# Shaping a helical minibinder against UreE

The target is UreE, a urease accessory protein from Magnetococcales, and the sequence used here may be a single domain of it.

Target sequence: MILLTSFADADAPQAVLTLSLTWQERAYSRLQSRLSSGDAVILMLPHGTHLQDGDRLWSDDGRVVQVEAALESLLRVEADDPRLLLRAAYHVGNRHAPLQVGEGFLLLPEDELLAALLRQLGCRVTAVRAPFEAERGAYAGGHHHHDEDEEEGKGHTPHIHAFG

The binder is a 70-residue miniprotein with two helices, and it starts as: QEEEEELEEEYERLMELARKYMKRKRRMAASGGEGSEEEERELEKMLEKIIERFDRIQKEEEEKEFQEQQ

The predicted pose of the binder on its target:
């Protein structure tokens, strides 16, 4: 069992282990999982922590673990008309579904009803396996790498906000 | 609700225990040598306690979420 309790600083050694987490799992501040090595791990971060793809964590054995966004079952939404993608995003948001906004495409978790709706609008909707990072709400707590830099020289535990 | 606050407070205390564990483990790794077997045994006990308390907190949170779905 390995503990992950803090972010590694920018000067930490290169990560030699990875922790693959879904978007929803990255929003949890505490969970059990497994590293790329197969070792069991407990993630114990301050309440409100949101992990991002590429974040690096200290393990209790002194190694650096890199967080990866796991591949998830998603819908990829495309349209030749940019206004159609804007309408698609509006409808997904109106149903309170999480959404990732890309360049010329949208991603959202598999949802049969939303897929049908978006196809009726004229979008191309395909099932894909890809990493996912939903668009945050306007008041979602900021997970900034800069917050970690601001703690220099004080010995404070890093403060990390959960994505809610 | 007071129950949610109690679980968060318990988690905060668990975080403090985990920080103490991490600090002691780092110090032992830097020192090495004599007495390390007893210190290793004490660190293993601390880790087991951390895991046990974490599992309890997680189980209580899951049960609460399940009841709220009812």
């Amino acid at each position: 069992m390995i503990l992950l309790t803090s972010f590694a600083d920018a000067d930490a050694p290169q990560a030699v282990l990875t922790l693959s987490l879904t978007w929803q799992e990255r929003a949890y501040s505490r969970l059990q999982s497994r590293l790329s090595s197969g070792d069991a791990v407990i993630l114990m971060l301050p309440h409100g922590t949101h992990l991002q793809d590429g974040d690096r964590l200290w393990s209790d054995d002194g190694r650096v673990v890199q967080v990866e966004a796991a591949l998830e079952s998603l819908l990829r939404v495309e349209a030749d008309d940019p206004r159609l993608l804007l309408r698609a995003a509006y409808h997904v948001g109106n149903r309170h579904a999480p959404l990732q906004v890309g360049e010329g495409f949208l991603l959202l978790p598999e949802d049969e009803l939303l897929a049908a709706l978006l196809r009726q609008l004229g979008c191309r909707v395909t099932a894909v396996r890809a990493p996912f990072e939903a668009e945050r709400g306007a008041y979602a707590g900021g997970h900034h790498h800069h917050d970690e830099d601001e703690e220099e020289g004080k010995g404070h535990t890093p403060h990390i906000h959960a994505f809610g | 609700q007071e129950e949610e606050e109690e679980l968060e407070e318990e988690y905060e205390r668990l975080m403090e225990l985990a920080r103490k564990y991490m600090k002691r483990k780092r110090r032992m790794a830097a020192s090495g040598g004599e007495g390390s077997e007893e210190e290793e045994r004490e660190l293993e006990k601390m880790l087991e306690k951390i895991i046990e308390r974490f599992d309890r907190i997680q189980k209580e949170e899951e049960e609460k979420e399940f009841q709220e779905q009812q």

The site spans strands and neighboring loops of the target. It offers nonpolar side chains at M1, L3, I42, M44 and L45, along with a positive charge at R30 and a negative one at D60.

Each step makes changes to the baseline, the best design so far. All structures and binding outcomes here are computed, and none has been tested by experiment.

## Step 1: L47->F, F54->K, Q58->H, E61->D

Does this variant gain or lose affinity relative to the starting design? It is predicted to lose a great deal.

Binder F54 normally lies against target R30, L31, Q32, I42 and M44. Lysine would bring a positive charge to nonpolar surface beside an arginine. That is a plausible cause, but the variant has no reliable modeled placement, and the other changes may contribute.

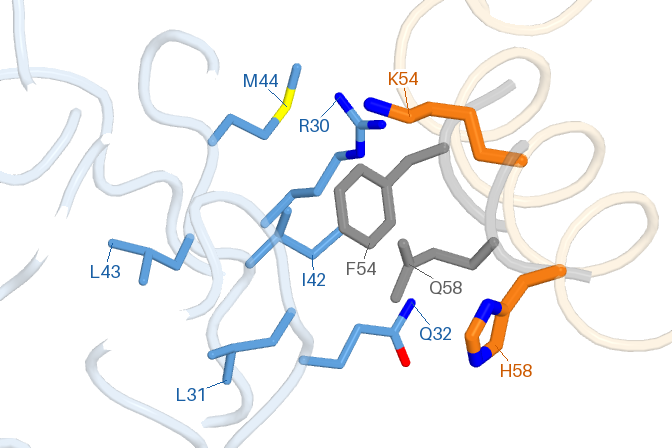
F54->K and Q58->H are overlaid on the baseline pose, with old side chains gray, new ones orange and target residues, including R30, I42 and M44, blue. Here and below, any dashes link polar atoms that lie close in one sampled model; the text follows the consensus of the predictions, so the two can differ.

## Step 2: M15->Y, Y21->F, F54->M, E61->D

Do these changes improve or worsen binding? They worsen it sharply in the prediction.

In the baseline, binder M15 and F54 both touch target M44, Y21 hydrogen-bonds to target D60, and E61 forms a salt bridge with target R30. The variant alters all of these side chains and finds no convincing fit, so the damage cannot be assigned to any one.

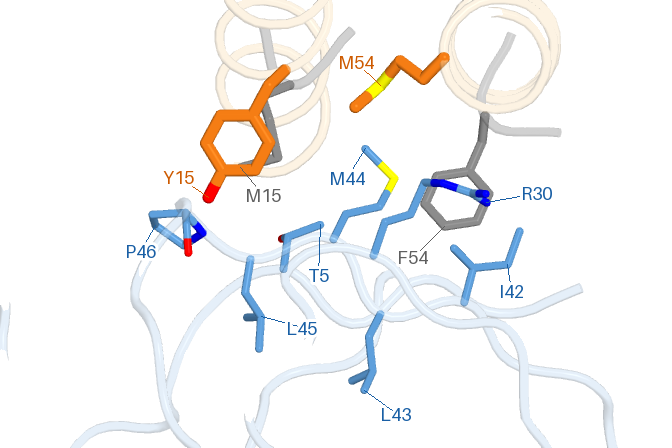
M15->Y and F54->M appear with target R30, I42, M44, L45 and P46.

## Step 3: K25->N

Which way does binding move with K25->N? It is predicted to move downward.

Binder K25 rests against target D60 and forms a salt bridge with it. The shorter, neutral asparagine hydrogen-bonds to that residue's backbone instead, and contacts with target H47 and Q32 disappear elsewhere. In this setting, the new bond apparently does not repay the losses.

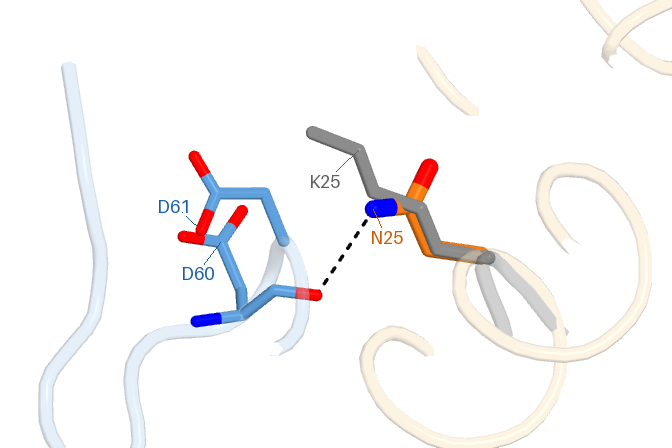
K25->N is shown near target D60 and D61, with the old binder overlaid on the new pose.

## Step 4: Y11->F, L14->N, I51->F, E61->P

Should this variant bind worse than the baseline? Yes, it is expected to bind much worse.

Binder L14, which touches target M44, turns polar, while I51, which touches target M1 and I42, grows bulkier. Proline removes the charge that pairs with target R30 and tends to disrupt helices. Any of these could matter, and no dependable complex emerges to separate them.

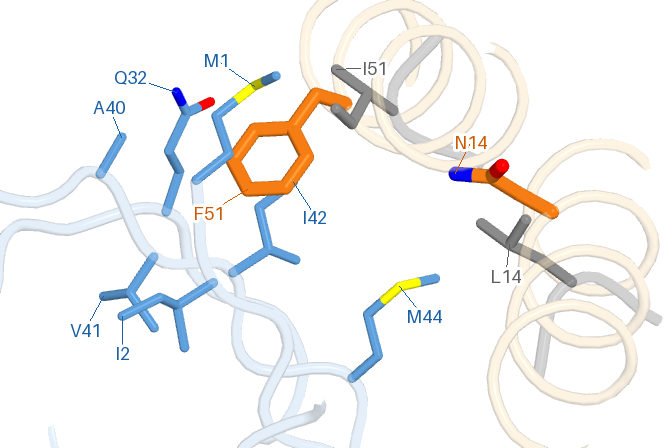
I51->F and L14->N appear with target M1, Q32, I42 and M44.

## Step 5: Y11->L, R19->E, I50->V, E61->D

Is affinity gained or lost with these changes? The prediction is a large loss.

Binder Y11 covers target R30 and M44 and hydrogen-bonds to the backbone of target L45, while binder I50 touches target L3. Binder R19 has no consistent partner. Smaller side chains at 11, 50 and 61 may fall short of the surface, though the variant's placement is too uncertain to tell.

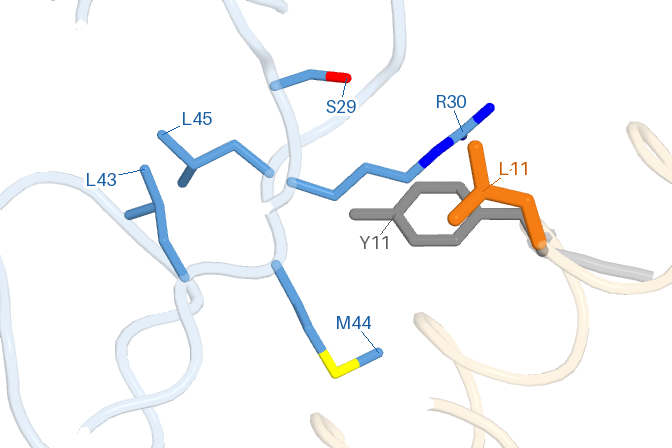
Y11->L is overlaid on the baseline pose beside target R30, M44 and L45.

## Step 6: L14->Y

Does L14->Y help or harm binding? It does severe harm to predicted binding.

Binder L14 sits against target M44, and this change alone leaves the binder without a trustworthy docking position. The likely reading is that a space suited to leucine cannot take a large, rigid ring.

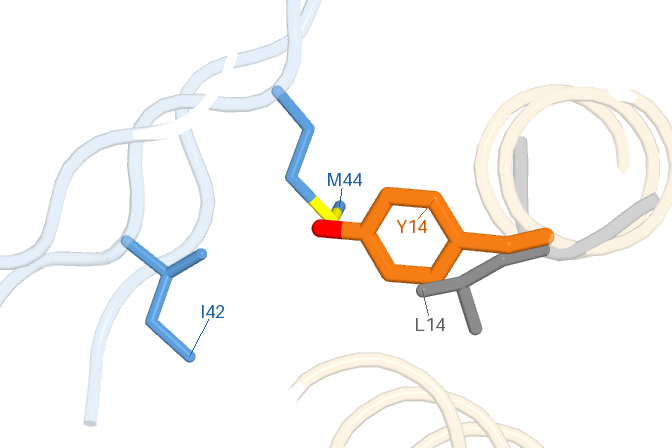
L14->Y appears with target I42 and M44.

## Step 7: E8->D, Y21->L, D55->E, E61->H

In which direction do these changes send binding? Steeply downward, by the computed estimate.

Binder E8 and E61 both form salt bridges with target R30. Aspartate shortens one and histidine removes the other's negative charge. Binder Y21 also gives up the hydroxyl that can bond to target D60, and D55, the partner of target Q32, is lengthened. With no reliable complex, the individual costs stay unknown.

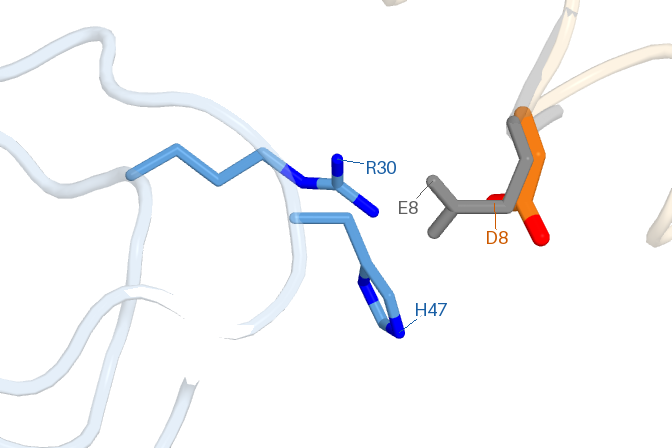
E8->D is overlaid on the baseline pose near target R30 and H47.

## Step 8: F54->I, E61->D

Should we expect weaker binding from this pair than from the baseline? Yes, the prediction is far weaker.

Isoleucine keeps binder position 54 nonpolar but lacks the broad ring that spans target R30, I42 and M44. Aspartate at 61 has less reach toward target R30. Either could explain why the binder no longer settles into a clear position.

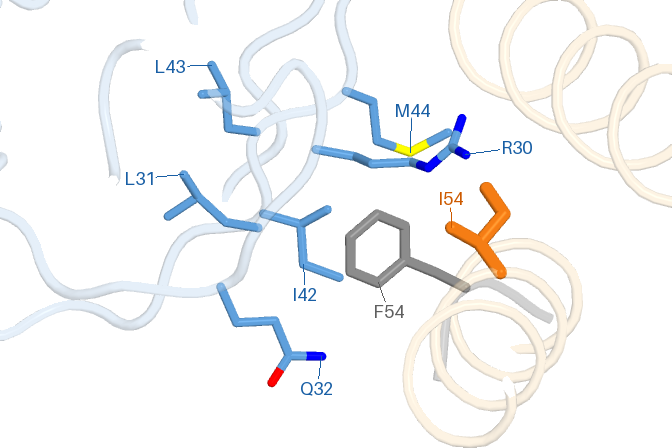
F54->I is overlaid on the baseline pose among target R30, Q32, I42 and M44.

## Step 9: E8->R, Y11->F, M15->F, Q58->E

Does this combination gain or lose affinity? It loses predicted affinity.

The binder shifts, with F15 reaching target P46 as well as M44 and L45, and E58 forming a salt bridge with target R30. However, binder position 8 loses its own bridge to that arginine, and F11 lacks tyrosine's bond to the backbone of target L45. The losses seem to outweigh the gains.

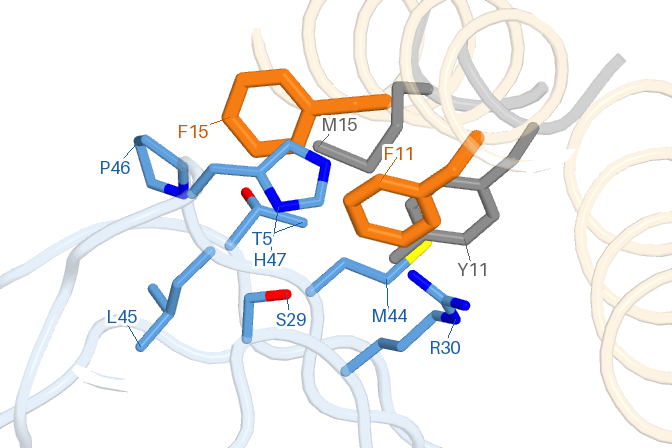
Y11->F and M15->F appear with target R30, M44, L45 and P46.

## Step 10: Y11->F, Q58->M

Does this pair improve or worsen binding? Neither; it looks neutral in the prediction.

Binder F11 still covers target R30 and M44 but drops the backbone hydrogen bond. Binder M58 lies against target R30, A162 and F163, where glutamine only grazes R30 and L31. The binder shifts and sheds some contact with target Q32 and D60, so the effects may cancel. The starting design remains the baseline.

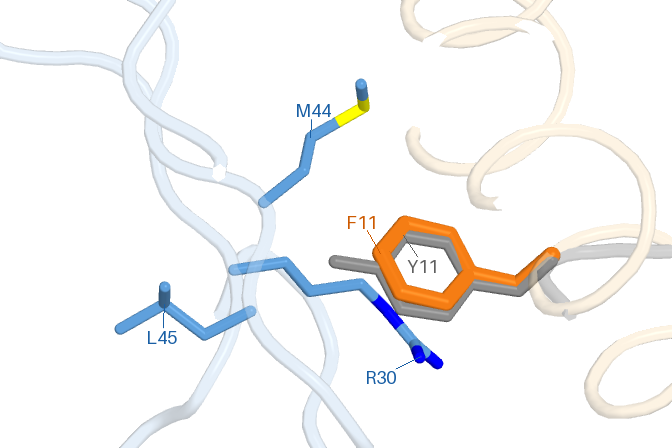
Y11->F is shown with target R30, M44 and L45, with the old binder overlaid on the new pose.

## Step 11: L47->H

Which way does binding move with L47->H? It is predicted to move upward.

Binder L47 touches target L3. Histidine keeps that contact, rests against target M1 and hydrogen-bonds to its backbone. A ring with polar nitrogens seems to suit this spot, where nonpolar side chains adjoin accessible backbone. The gain comes even though binder K25 loses its salt bridge to target D60 and binder E8 leaves target H47. This variant becomes the baseline.

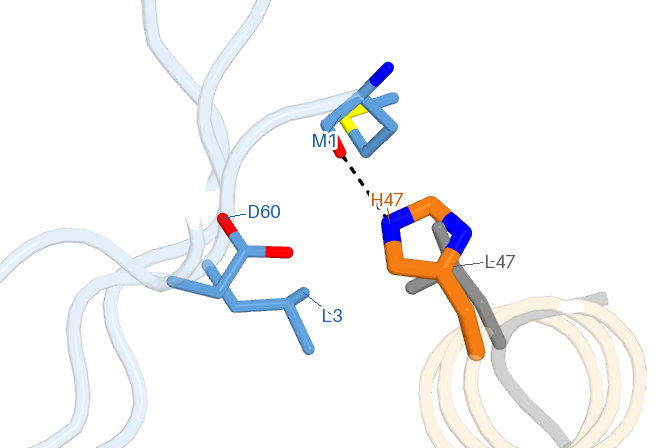
L47->H appears with target M1, L3 and D60.

## Step 12: E40->R

Should the E40->R variant bind worse than the baseline? No, it is expected to bind about the same.

Neither side chain at binder position 40 holds a contact with the target, which probably explains why reversing the charge matters so little. The change is not kept.

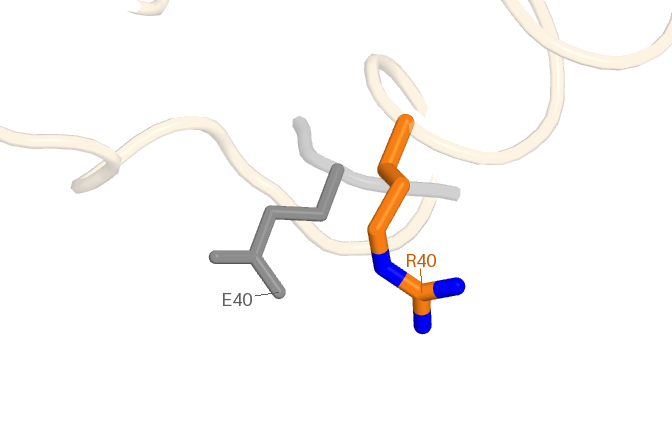
E40->R is shown with no target residue near enough to draw.

## Step 13: M15->L, M22->A, K25->N, S31->M

Does this variant gain or lose affinity against the baseline? It is predicted to gain.

Binder L15 touches target M44, L45 and P46, as methionine does in the baseline, and A22 stays against target D60. Binder N25 bonds to the D60 backbone, while M31 has no lasting partner. Elsewhere, binder A18 meets target M44 as I50 leaves it, and binder R19 reaches target P46 and the backbone of T5.

Unlike in step 3, K25 has no salt bridge left to lose, which may make asparagine a better trade. No change can be credited alone, and all four carry forward.

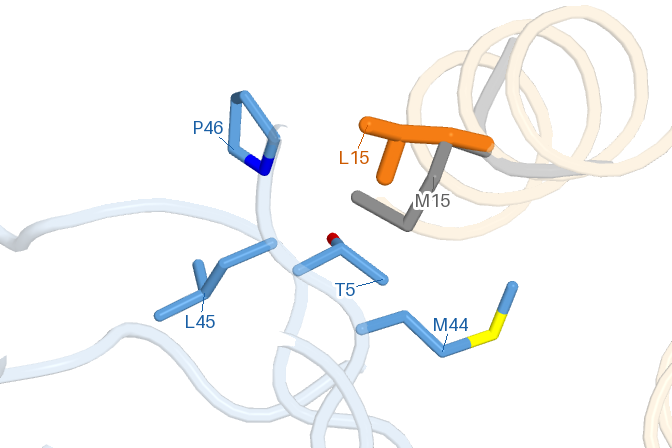
M15->L is shown with target T5, M44, L45 and P46, with the old binder overlaid on the new pose.

## Step 14: R26->T, Q58->M

Do these changes improve or worsen binding? They improve it, according to the model.

Binder R26 leans on target W58, D60 and G62. Threonine instead fits against D61 and G62 and hydrogen-bonds to the backbones of D60 and G62. Binder M58 keeps glutamine's contact with target R30. Binder L15 also reaches target T5, while Y21 loses its hydrogen bond to target D60.

The new backbone bonds are an appealing explanation, but the threonine is not tested alone. Both changes enter the baseline.

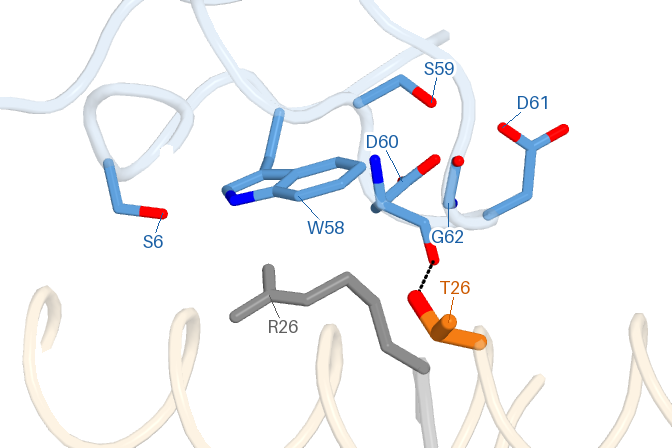
R26->T appears with target W58, D60, D61 and G62.

## Step 15: Y11->Q, L15->E, F54->W, E65->D

Where does binding go with these changes? Far downward, in the prediction.

Binder Y11, L15 and F54 all meet target M44, whereas E65 has no regular contact. Polar replacements at 11 and 15 probably suit this nonpolar patch poorly, and tryptophan may crowd it. No credible bound arrangement is available to check either idea.

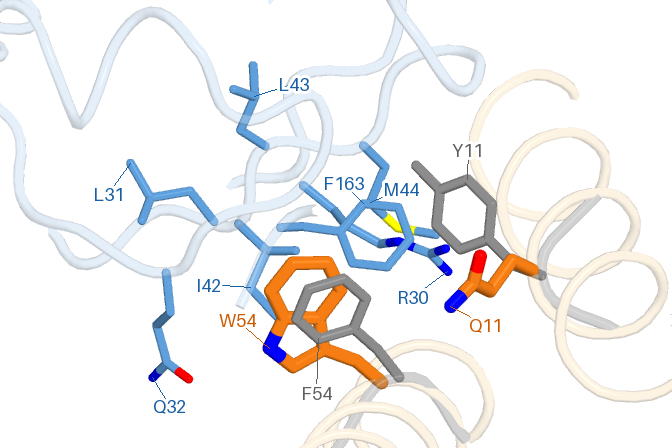
F54->W and Y11->Q are overlaid on the baseline pose near target R30, I42, M44 and F163.

## Step 16: Q1->S, E68->L

Should this pair leave binding worse than the baseline's? No, predicted binding is about the same.

Both positions lie near the ends of the binder, and neither engages the target consistently before or after. The baseline stays as it is.

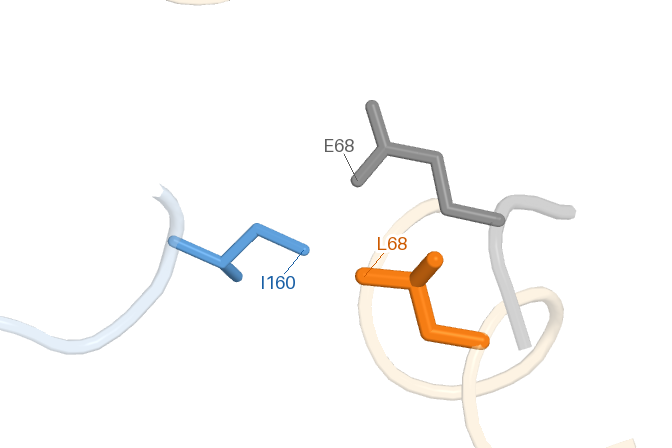
E68->L appears with target I160.

## Step 17: L14->F

Is affinity gained or lost with L14->F? Computed affinity falls heavily.

Replacing the leucine against target M44 again leaves no dependable fit. Phenylalanine lacks the hydroxyl of the tyrosine in step 6, so ring size and shape look more responsible than polarity. Binder L14 stays.

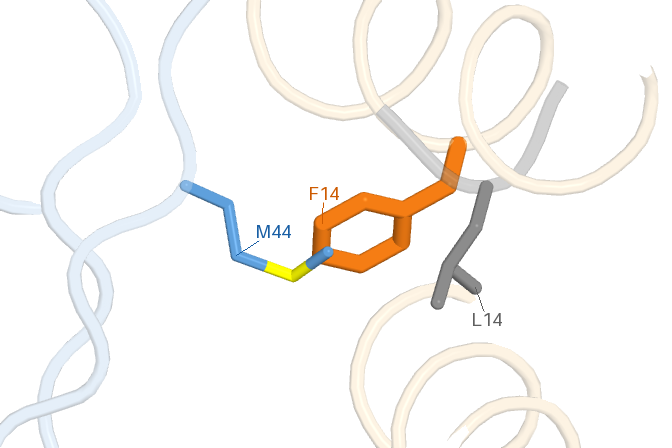
L14->F appears beside target M44.

## Step 18: A22->P, E61->L

Does this pair strengthen or weaken binding? It is predicted to weaken it greatly.

Binder L61 cannot form glutamate's salt bridge with target R30. Binder P22 only brushes target D60, where alanine sits closely, and may distort the first helix. The binder shifts, and its Y21 and N25 lose their hold on the target. New contacts from binder H47 to target D60, I50 to target M44 and E8 to target H47 apparently cannot compensate.

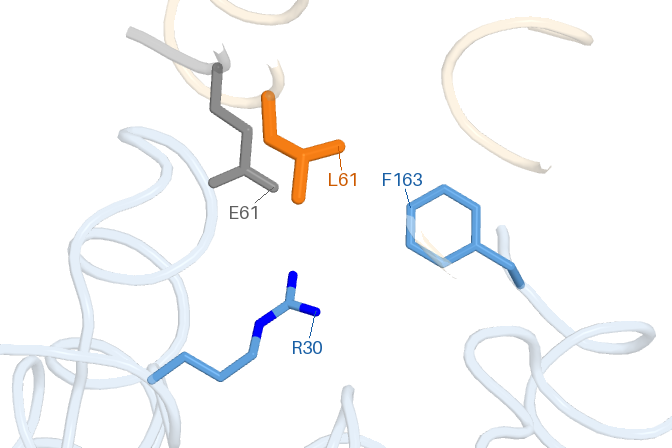
E61->L appears with target R30 and F163.

## Step 19: E2->A

Which way does binding move with E2->A? Nowhere; the prediction stays flat.

Binder position 2 lies at the start of the first helix and makes no sustained target contact with either side chain. The change is not adopted.

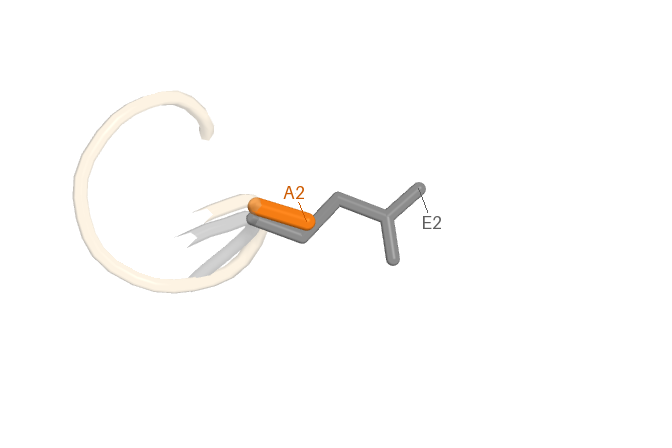
E2->A is shown with the old binder overlaid on the new pose and no target residue close enough to draw.

## What this target wants from a binder

The best design is the one from step 14, carrying M15->L, M22->A, K25->N, R26->T, S31->M, L47->H and Q58->M. It is predicted to bind far better than the start, with a confidently modeled interface.

Its sequence is: QEEEEELEEEYERLLELARKYAKRNTRMAAMGGEGSEEEERELEKMHEKIIERFDRIMKEEEEKEFQEQQ

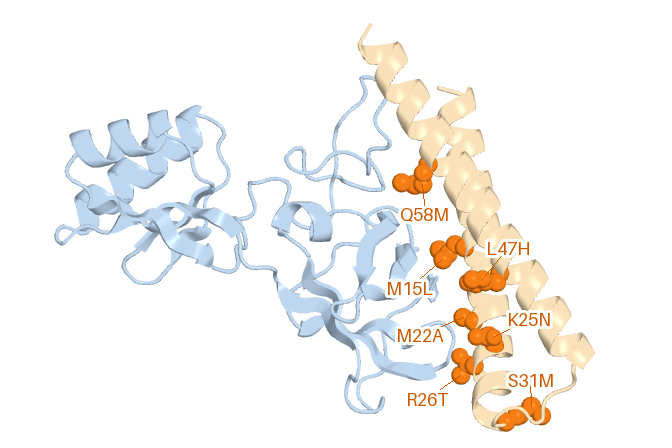
The whole final complex shows the target in pale blue and the binder in pale orange, with side chains that differ from the start as orange spheres.

The predictions favor a closely fitted, largely nonpolar center around target M44, made of binder Y11, L14, L15, A18 and F54. The evidence is most direct for leucine at 14, where either aromatic replacement alone is very costly. Every variant that replaces F54 also fares much worse, though always with other changes present.

Around target R30, the favored design has glutamates at binder positions 8 and 61 for salt bridges, with Y11, F54 and M58 lying against the arginine. Near target M1 and L3, the predictions prefer histidine to leucine at binder position 47, alongside nonpolar I50 and I51. Along target D60 to G62, binder Y21 and A22 supply close contact while the short, polar N25 and T26 bond to backbone. Binder Y11 and R19 likewise bond to backbone, at target L45 and T5.

The predictions argue against rings at binder position 14 and, less directly, against charges in the nonpolar center and prolines within the helices. Changes tried away from the interface, at positions 1, 2, 40 and 68, leave predicted binding about where it is.